The target is the UPF0386 protein Rru_A2144 from Rhodospirillum rubrum, with the sequence: MTISRTEQRVLHVLALGGRILHERGEGPKITTITCVTRDGLILADCDLAVFSRLRRRRLIESRAGGPYRLSPLGRAMVRPQSDNQGHITC

The starting binder is a nanobody, numbered sequentially along its chain: EVQLVESGGGVVQPGGSLRLSCAASGFTGSFDFSAWYRQAAGIERELIASILSRGTKYYVDSVKGRFTISRDNSENTMYLQMNSLRAEDTGLYYCARAVRGPTITQYWGQGTLVTVSS

Folding the sequences together gives this model.
């Protein structure tokens, strides 16, 4: 699985304690996301398209409809044991 | 120029309550993201509560059930009701609000101090 530079940046923010907040419109779909760092900065690079790719790849997860966090797979992708950055093997 | 001014901080005993306010001036639109952060001495600032553009609220586990974020869009003011305060809640509390546009613009207040001690 190949991770883009932007996706890696989002995963690293989440690993450091950031979260992706989300909101649905009138229907069941998430229409708005906000990725915040632990210390309160908004990561603008994390738009809905980036969020959707990370979720589809199961690199992020939510519990009980709460903010998105790294999944176990996502955490493995950002651990420094592999080239000092997240890395995938297909 | 958009300014956020927090108020309502102070000294309370454990188990007490405080209500923080964050008044915005110089802005006539709607905020897309509003949040409270706190910073204890020697620790990085942390997000504790947020309210999103459609009213969805999020809290960290340590404040769930004790703190309530709310807003009054007619007065462009956001609040944090803090109940059942504990010594660990001591810190400097900041409001932050953001507007989405071609870029994201985020504003911060100066902070209001909350001290929980007996």
């Amino acid at each position: 699985m190949t991770i883009s530079r932007t996706e890696q940046r989002v995963l690293h923010v989440l690993a450091l304690g950031g979260r992706i907040l989300h909101e649905r419109g009138e229907g069941p779909k998430i229409t708005t996301i906000t990725c915040v760092t632990r210390d309160g900065l908004i990561l603008a690079d994390c738009d809905l398209a980036v969020f959707s790719r990370l979720r589809r790849r199961r690199l992020i997860e939510s519990r009980a409809g709460g903010p998105y966090r790294l999944s176990p797979l996502g955490r493995a992708m950002v651990r420094p044991q592999s080239d000092n950055q997240g890395h995938i093997t297909c | 120029e958009v300014q956020l001014v927090e108020s309502g901080g102070g000294v309370v005993q454990p188990g007490g309550s405080l209500r923080l306010s964050c008044a915005a001036s110089g802005f006539t639109g709607s905020f897309d993201f509003s949040a409270w952060y706190r910073q204890a001495a020697g620790i990085e600032r942390e997000l504790i509560a947020s309210i999103l553009s459609r009213g969805t609220k999020y809290y960290v586990d340590s404040v769930k059930g004790r703190f309530t974020i709310s807003r009054d869009n007619s007065e462009n003011t956001m609040y944090l009701q803090m109940n059942s305060l504990r010594a660990e809640d001591t810190g400097l509390y900041y409001c932050a609000r953001a507007v989405r546009g071609p870029t994201i613009t985020q504003y911060w207040g100066q902070g209001t101090l909350v001290t929980v001690s007996s």

All structures and binding outcomes described here are predicted by computation, and none comes from an experiment.

The first variant combines Arg54His in CDR2 with Gln106Ile in CDR3, and its predicted effect is strongly negative. In the starting binder, Arg54 lies against target Glu23 and Gly25 and hydrogen-bonds to Glu23 and the Arg24 backbone, while Gln106 bonds to the target backbone at Gly40 and Ile42. Isoleucine cannot make side-chain hydrogen bonds, but the variant has no reliable pose from which to judge either substitution. The starting design remains the reference, the best design so far.

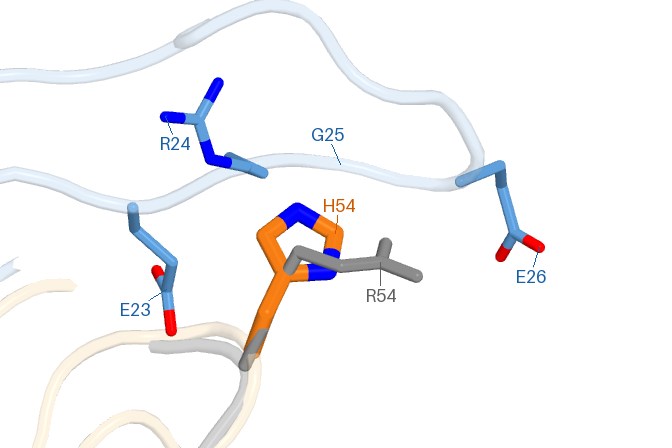
Arg54His is shown near target Glu23, Arg24, Gly25 and Glu26, with the old side chain gray, the new one orange and the target residues blue. Here and below, any dashes link polar atoms that lie close in one sampled model; the text goes by what most predictions agree on, which may be fewer bonds.

Pairing Phe33Tyr with Arg54Gln has a negative predicted effect. Binder Phe33, in CDR1, covers a largely nonpolar patch formed by target Leu21, Thr34, Val36 and Ile42, and the more polar tyrosine loses Leu21. Gln54 stays on target Glu23 but exchanges the bond to Arg24 for bonds to Thr31 and the Gly25 backbone. Binder Tyr37 also loses its bond to target Gly40. Either substitution could be responsible.

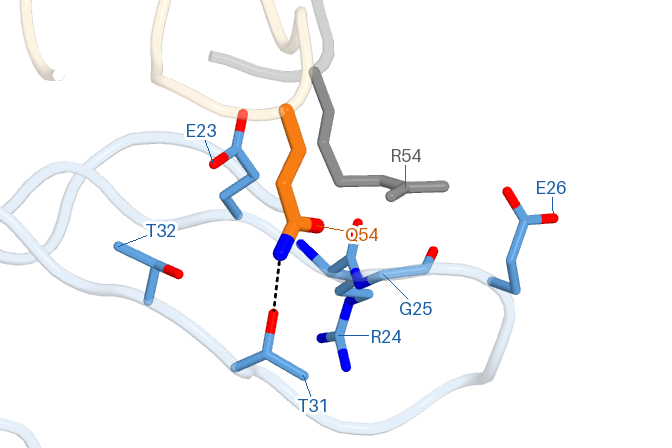
Arg54Gln is shown with target Glu23 to Glu26, Thr31 and Thr32.

For Ser53Arg in CDR2, the predicted effect is slightly positive, and this variant becomes the reference. Serine hydrogen-bonds to target Glu23 through both backbone and side chain, whereas arginine only grazes it. The contacts therefore do not explain the gain, although a positive charge near the glutamate may offer some longer-range attraction.

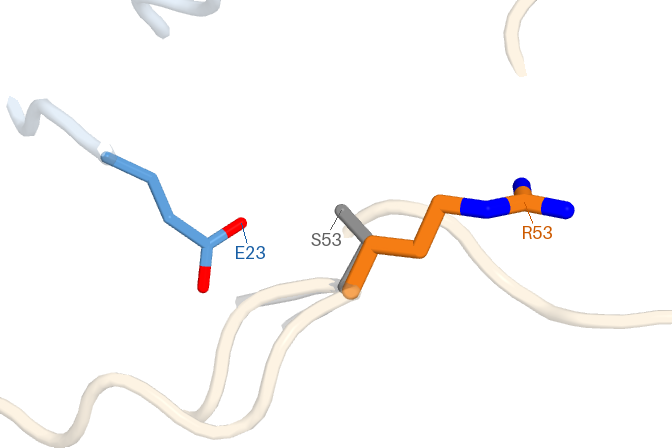
Ser53Arg is shown beside target Glu23.

The CDR3 substitutions Thr103Gly and Ile104Leu together give a negative predicted effect. Position 103 has no persistent contact with the target in either form. Ile104 rests on target Ile42 and Ala44, while the differently branched leucine reaches only Ile42. Poorer packing or a loop loosened by glycine could account for the result, despite new contacts from the binder's Tyr37 and Leu47.

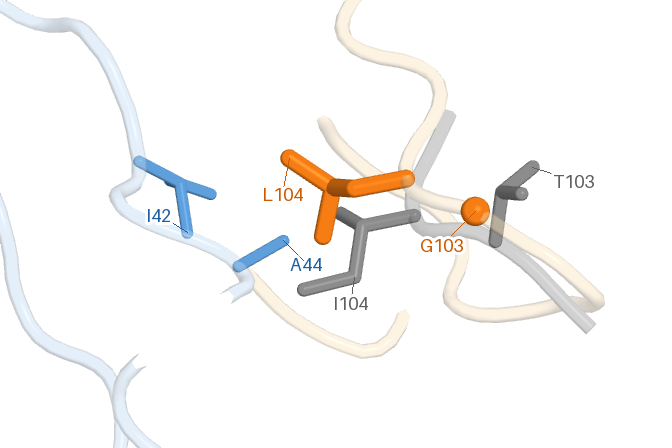
Ile104Leu and Thr103Gly are shown with target Ile42 and Ala44.

Thr103Ile alone is neutral in its predicted effect and is not retained. Neither threonine nor isoleucine engages the target steadily, so the added hydrophobic surface presumably has nothing to lie against.

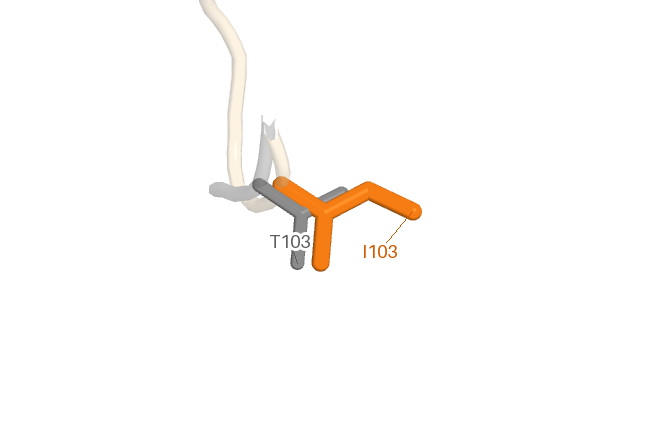
Thr103Ile is shown with no target residue close enough to be drawn.

With Thr56Arg in CDR2, the predicted effect is again neutral, and the reference is unchanged. Arginine preserves the backbone hydrogen bond and the packing with target Glu23, but trades threonine's side-chain bond to that glutamate for one to the backbone of target Gly65. Binder Glu44 also comes near the like-charged target Asp39. The gains and losses appear to cancel.

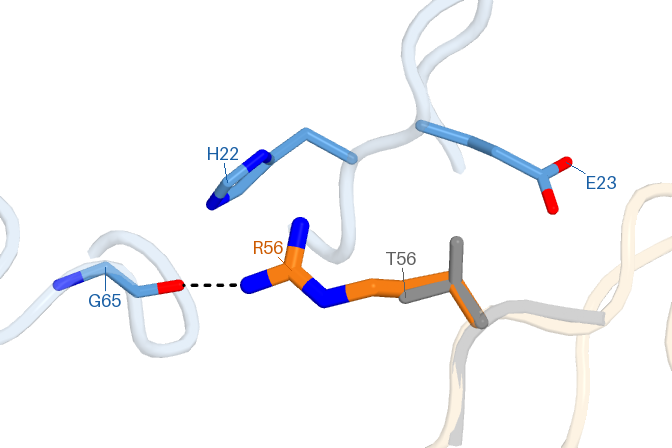
Thr56Arg is shown with target His22, Glu23 and Gly65.

Ile104Arg likewise has a neutral predicted effect and is set aside. The arginine leaves target Ile42 and Ala44 to hydrogen-bond with Thr34 and the Ile33 backbone. Binder Arg100 loses those very bonds, so one arginine seems merely to take over the role of another.

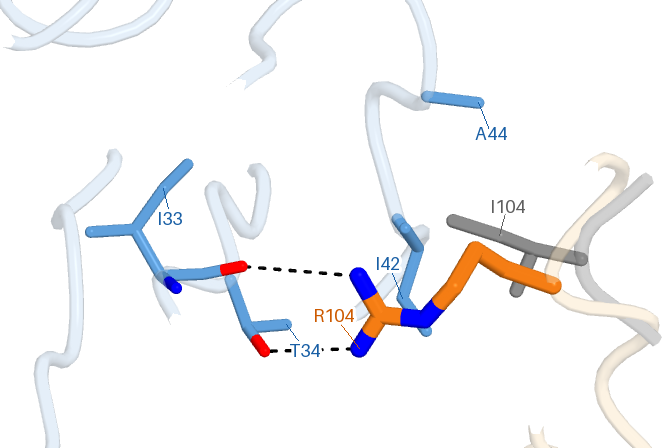
Ile104Arg is shown with target Ile33, Thr34, Ile42 and Ala44.

When Leu52Phe is combined with Thr103Ile, the predicted effect is positive, and both enter the reference. Leu52, in CDR2, touches target Leu21 and Glu23. The broader aromatic ring keeps these partners and extends to His22, Thr32 and Thr34, spanning the target's strands. Ile103 still makes no lasting contact and is neutral on its own, so the gain most plausibly comes from the phenylalanine.

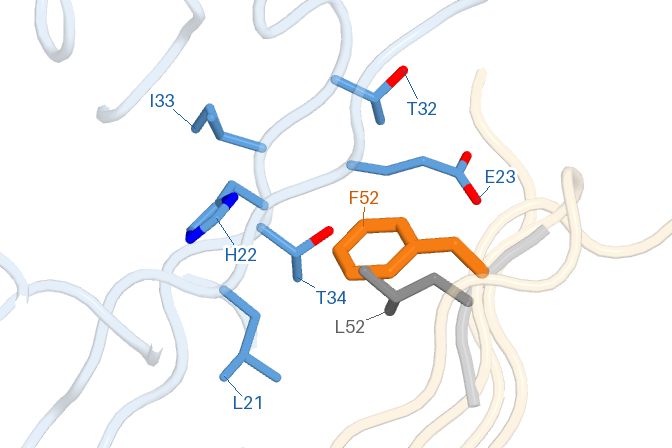
Leu52Phe is shown with target Leu21 to Glu23 and Thr32 to Thr34.

Arg54His, now made by itself, has a negative predicted effect. Histidine keeps the backbone bond to target Glu23 and adds a side-chain bond, but no longer reaches Gly25. Arginine's length and positive charge probably suit this acidic stretch better than a short, mostly uncharged ring, even one that supplies an extra hydrogen bond.

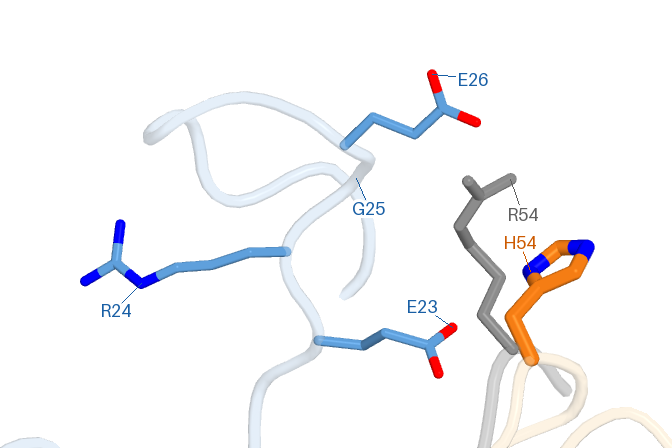
Arg54His is shown alongside target Glu23, Arg24, Gly25 and Glu26.

The predicted effect of Thr56Ile is strongly negative. Threonine holds target Glu23 through both its backbone and its hydroxyl, whereas isoleucine, similarly branched but nonpolar, only brushes His22 and Glu23. Binder Phe33 and Phe52 also lose contact with target Thr34. Since arginine is tolerated here, the requirement seems to be a polar residue that preserves the backbone bond to Glu23, rather than the hydroxyl itself.

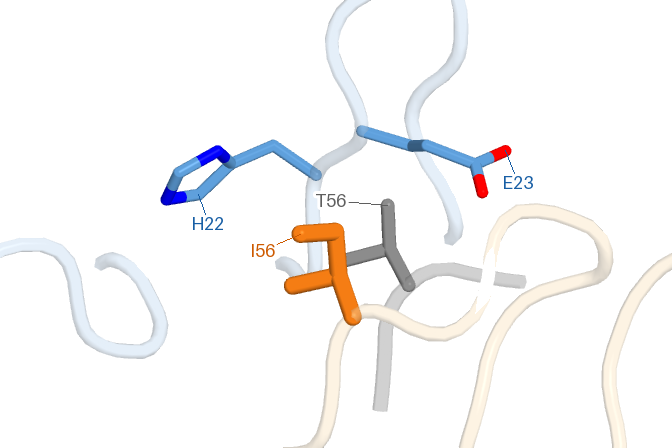
Thr56Ile is shown with target His22 and Glu23.

A variant carrying Phe33Asn and Arg54Leu also gives a strongly negative predicted effect. Phe33 sits against target Leu21, Thr34 and Val36, a surface that the small, polar asparagine hardly reaches. Leu54 retains the contacts of arginine, though not its charge. Elsewhere, binder Tyr37 and Gln106 lose bonds to the target backbone. The contacts point toward position 33, but the lost charge at 54 may contribute.

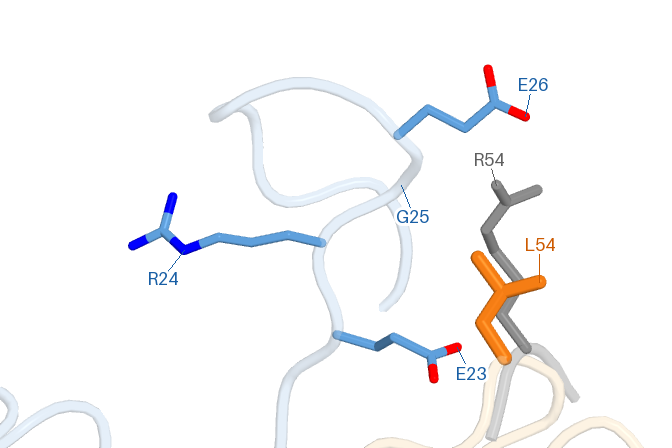
Arg54Leu is shown with target Glu23 to Glu26.

For Phe33Asn together with Phe52Arg, the predicted effect is strongly negative. In the reference, both phenylalanines meet target Leu21 and Thr34. With polar residues in their place, the binder cannot be positioned with confidence. Loss of hydrophobic cover is a reasonable inference, although no dependable new contacts are available to support it.

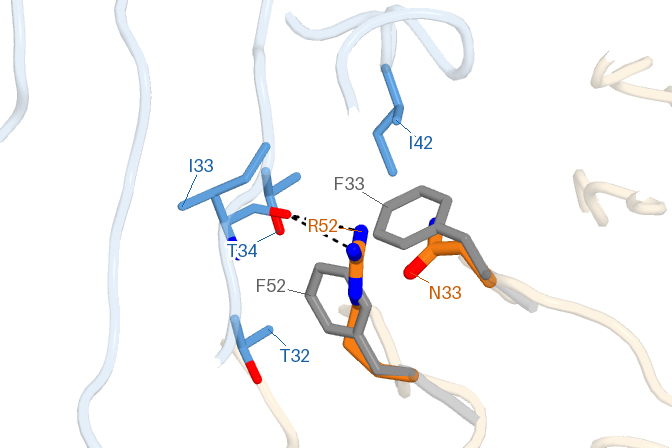
Phe52Arg and Phe33Asn are shown with target Thr32, Ile33, Thr34 and Ile42, the old binder being laid onto the new pose.

Combining Phe52Asn with Arg53His produces another strongly negative predicted effect. The substitutions remove the ring that spans the target's strands and the arginine that skims target Glu23, and no trustworthy binding mode emerges. Position 52 has much more contact to lose, but the two changes cannot be separated.

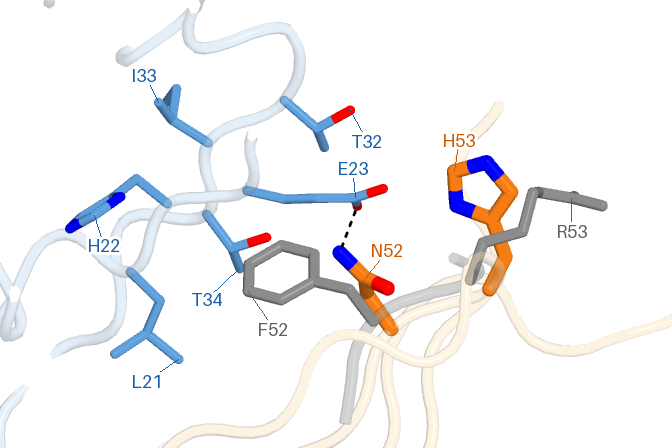
Phe52Asn and Arg53His are shown with target Leu21 to Glu23 and Thr32 to Thr34.

Phe33Leu with Arg100His has a positive predicted effect, and the pair is carried into the reference. Leucine maintains nonpolar contact with target Leu21 and Thr34 while giving up Val36. His100, in CDR3, keeps the hydrogen bond to target Thr34 but not that to the Ile33 backbone. Binder Tyr37 and Arg45 now lean on target Asp39, and binder Arg54 reaches Glu26, although some contacts of binder Tyr37, Phe52 and Tyr58 disappear. The smaller side chains may let the nanobody settle differently, but this mixed exchange does not clearly explain the gain or assign it to either substitution.

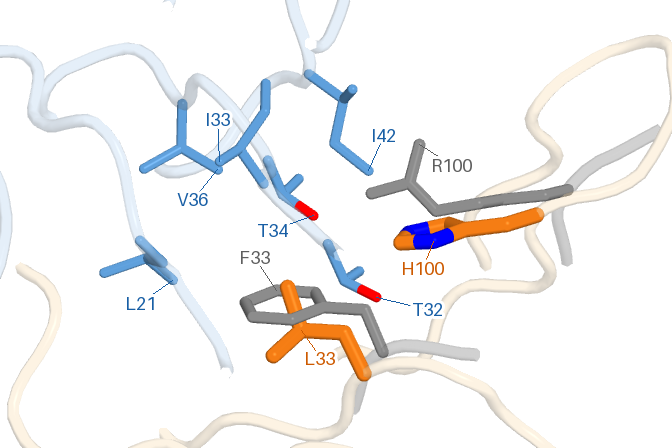
Phe33Leu and Arg100His are shown with target Leu21, Thr32 to Thr34, Val36 and Ile42.

With Phe52Asn and Arg54Thr, the predicted effect is strongly negative. In the reference, Phe52 covers target Leu21 to Glu23 and Thr32, and Arg54 extends along Glu23, Gly25 and Glu26. Both replacements are shorter and probably cannot span these surfaces, though the modelled complex is too uncertain to show what remains.

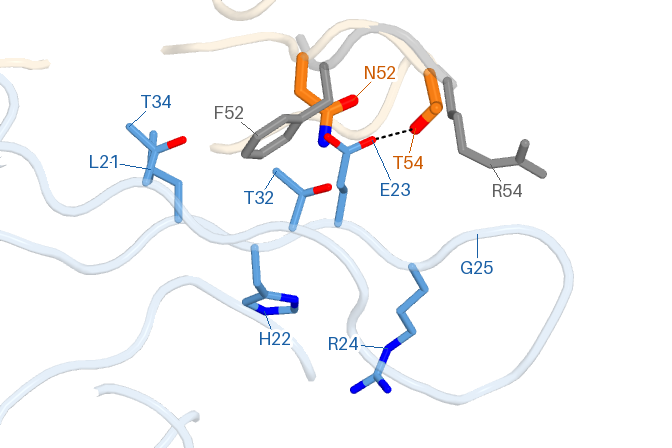
Phe52Asn and Arg54Thr are shown with target Leu21 to Gly25, Thr32 and Thr34.

The reversion Phe52Leu, accompanied by Ala98Leu in CDR3, is strongly negative in its predicted effect. Leu52 keeps target Leu21 and Glu23 but loses His22 and Thr32, while Leu98 presses against target Ile42, which alanine scarcely reaches. Several backbone hydrogen bonds appear elsewhere, but binder Leu33, Arg45 and Leu47 each lose packing. The result agrees with a preference for phenylalanine at 52, although added bulk at 98 may also disturb the fit.

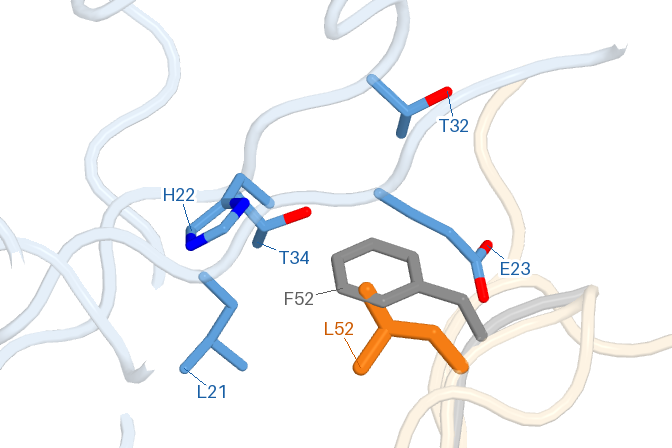
Phe52Leu is shown with target Leu21, His22, Glu23, Thr32 and Thr34.

Leu33His and His100Tyr together have a negative predicted effect. His33 touches target Leu21 but no longer Thr34, while Tyr100 preserves the bond to Thr34 and adds packing against Thr32 and Thr34. Binder Phe52 and Tyr58 regain contacts, whereas binder Arg45 and Arg54 lose their packing with target Asp39 and Glu26, respectively. A polar ring at 33 or a larger one at 100 may undo the earlier adjustment of the interface.

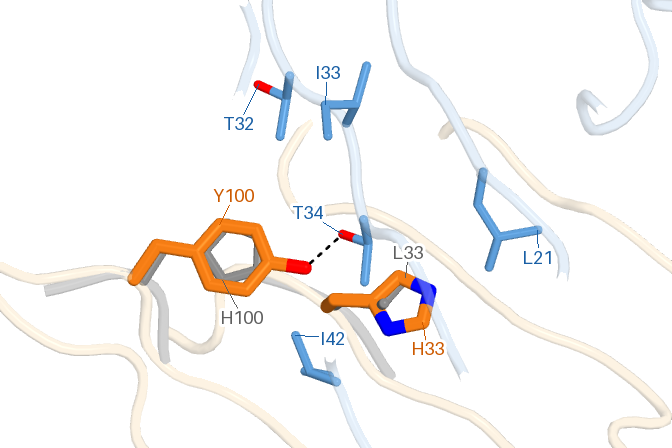
His100Tyr and Leu33His are shown with target Leu21, Thr32 to Thr34 and Ile42.

The best design overall thus carries Phe33Leu, Leu52Phe, Ser53Arg, Arg100His and Thr103Ile. Relative to the start, their combined predicted effect is strongly positive, and the interface is modelled with confidence. Its sequence is: EVQLVESGGGVVQPGGSLRLSCAASGFTGSFDLSAWYRQAAGIERELIASIFRRGTKYYVDSVKGRFTISRDNSENTMYLQMNSLRAEDTGLYYCARAVHGPIITQYWGQGTLVTVSS

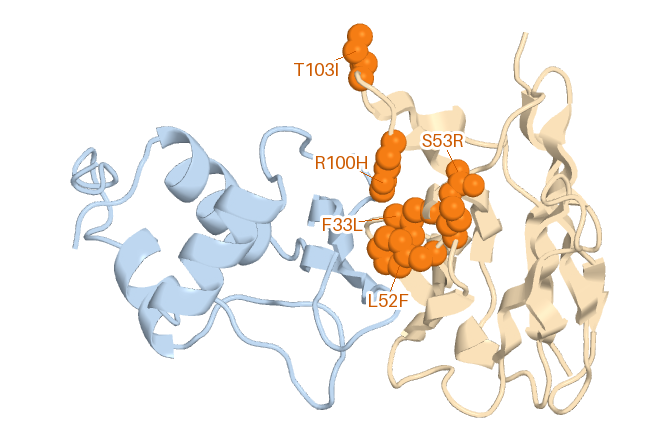
The whole final complex is shown with the target pale blue, the binder pale orange and the side chains that differ from the start as orange spheres.

The predictions favor a binder that covers the target's strands around Leu21 with hydrophobic side chains and surrounds target Glu23 with hydrogen-bond donors. CDR2 does much of this, with phenylalanine at 52, a long, positively charged arginine at 54, and backbone bonds from positions 54 to 56. Threonine or arginine serves at 56, and arginine at 53 brings a slight advantage. Leucine at binder position 33 and a histidine at 100 that bonds to target Thr34 are favored as a pair. The target loop from Arg38 to Ala44 is met by the binder's Ile104 and Gln106 and by framework residues Tyr37, Glu44, Arg45 and Trp108. Binder position 104 also tolerates arginine, and 103 accepts threonine or isoleucine.

The clearest changes to avoid, according to the predictions, are isoleucine at 56 and histidine at 54, each unfavorable alone. Replacing Phe52 or placing a polar residue at binder position 33 is also consistently disfavored, although that evidence comes from paired substitutions.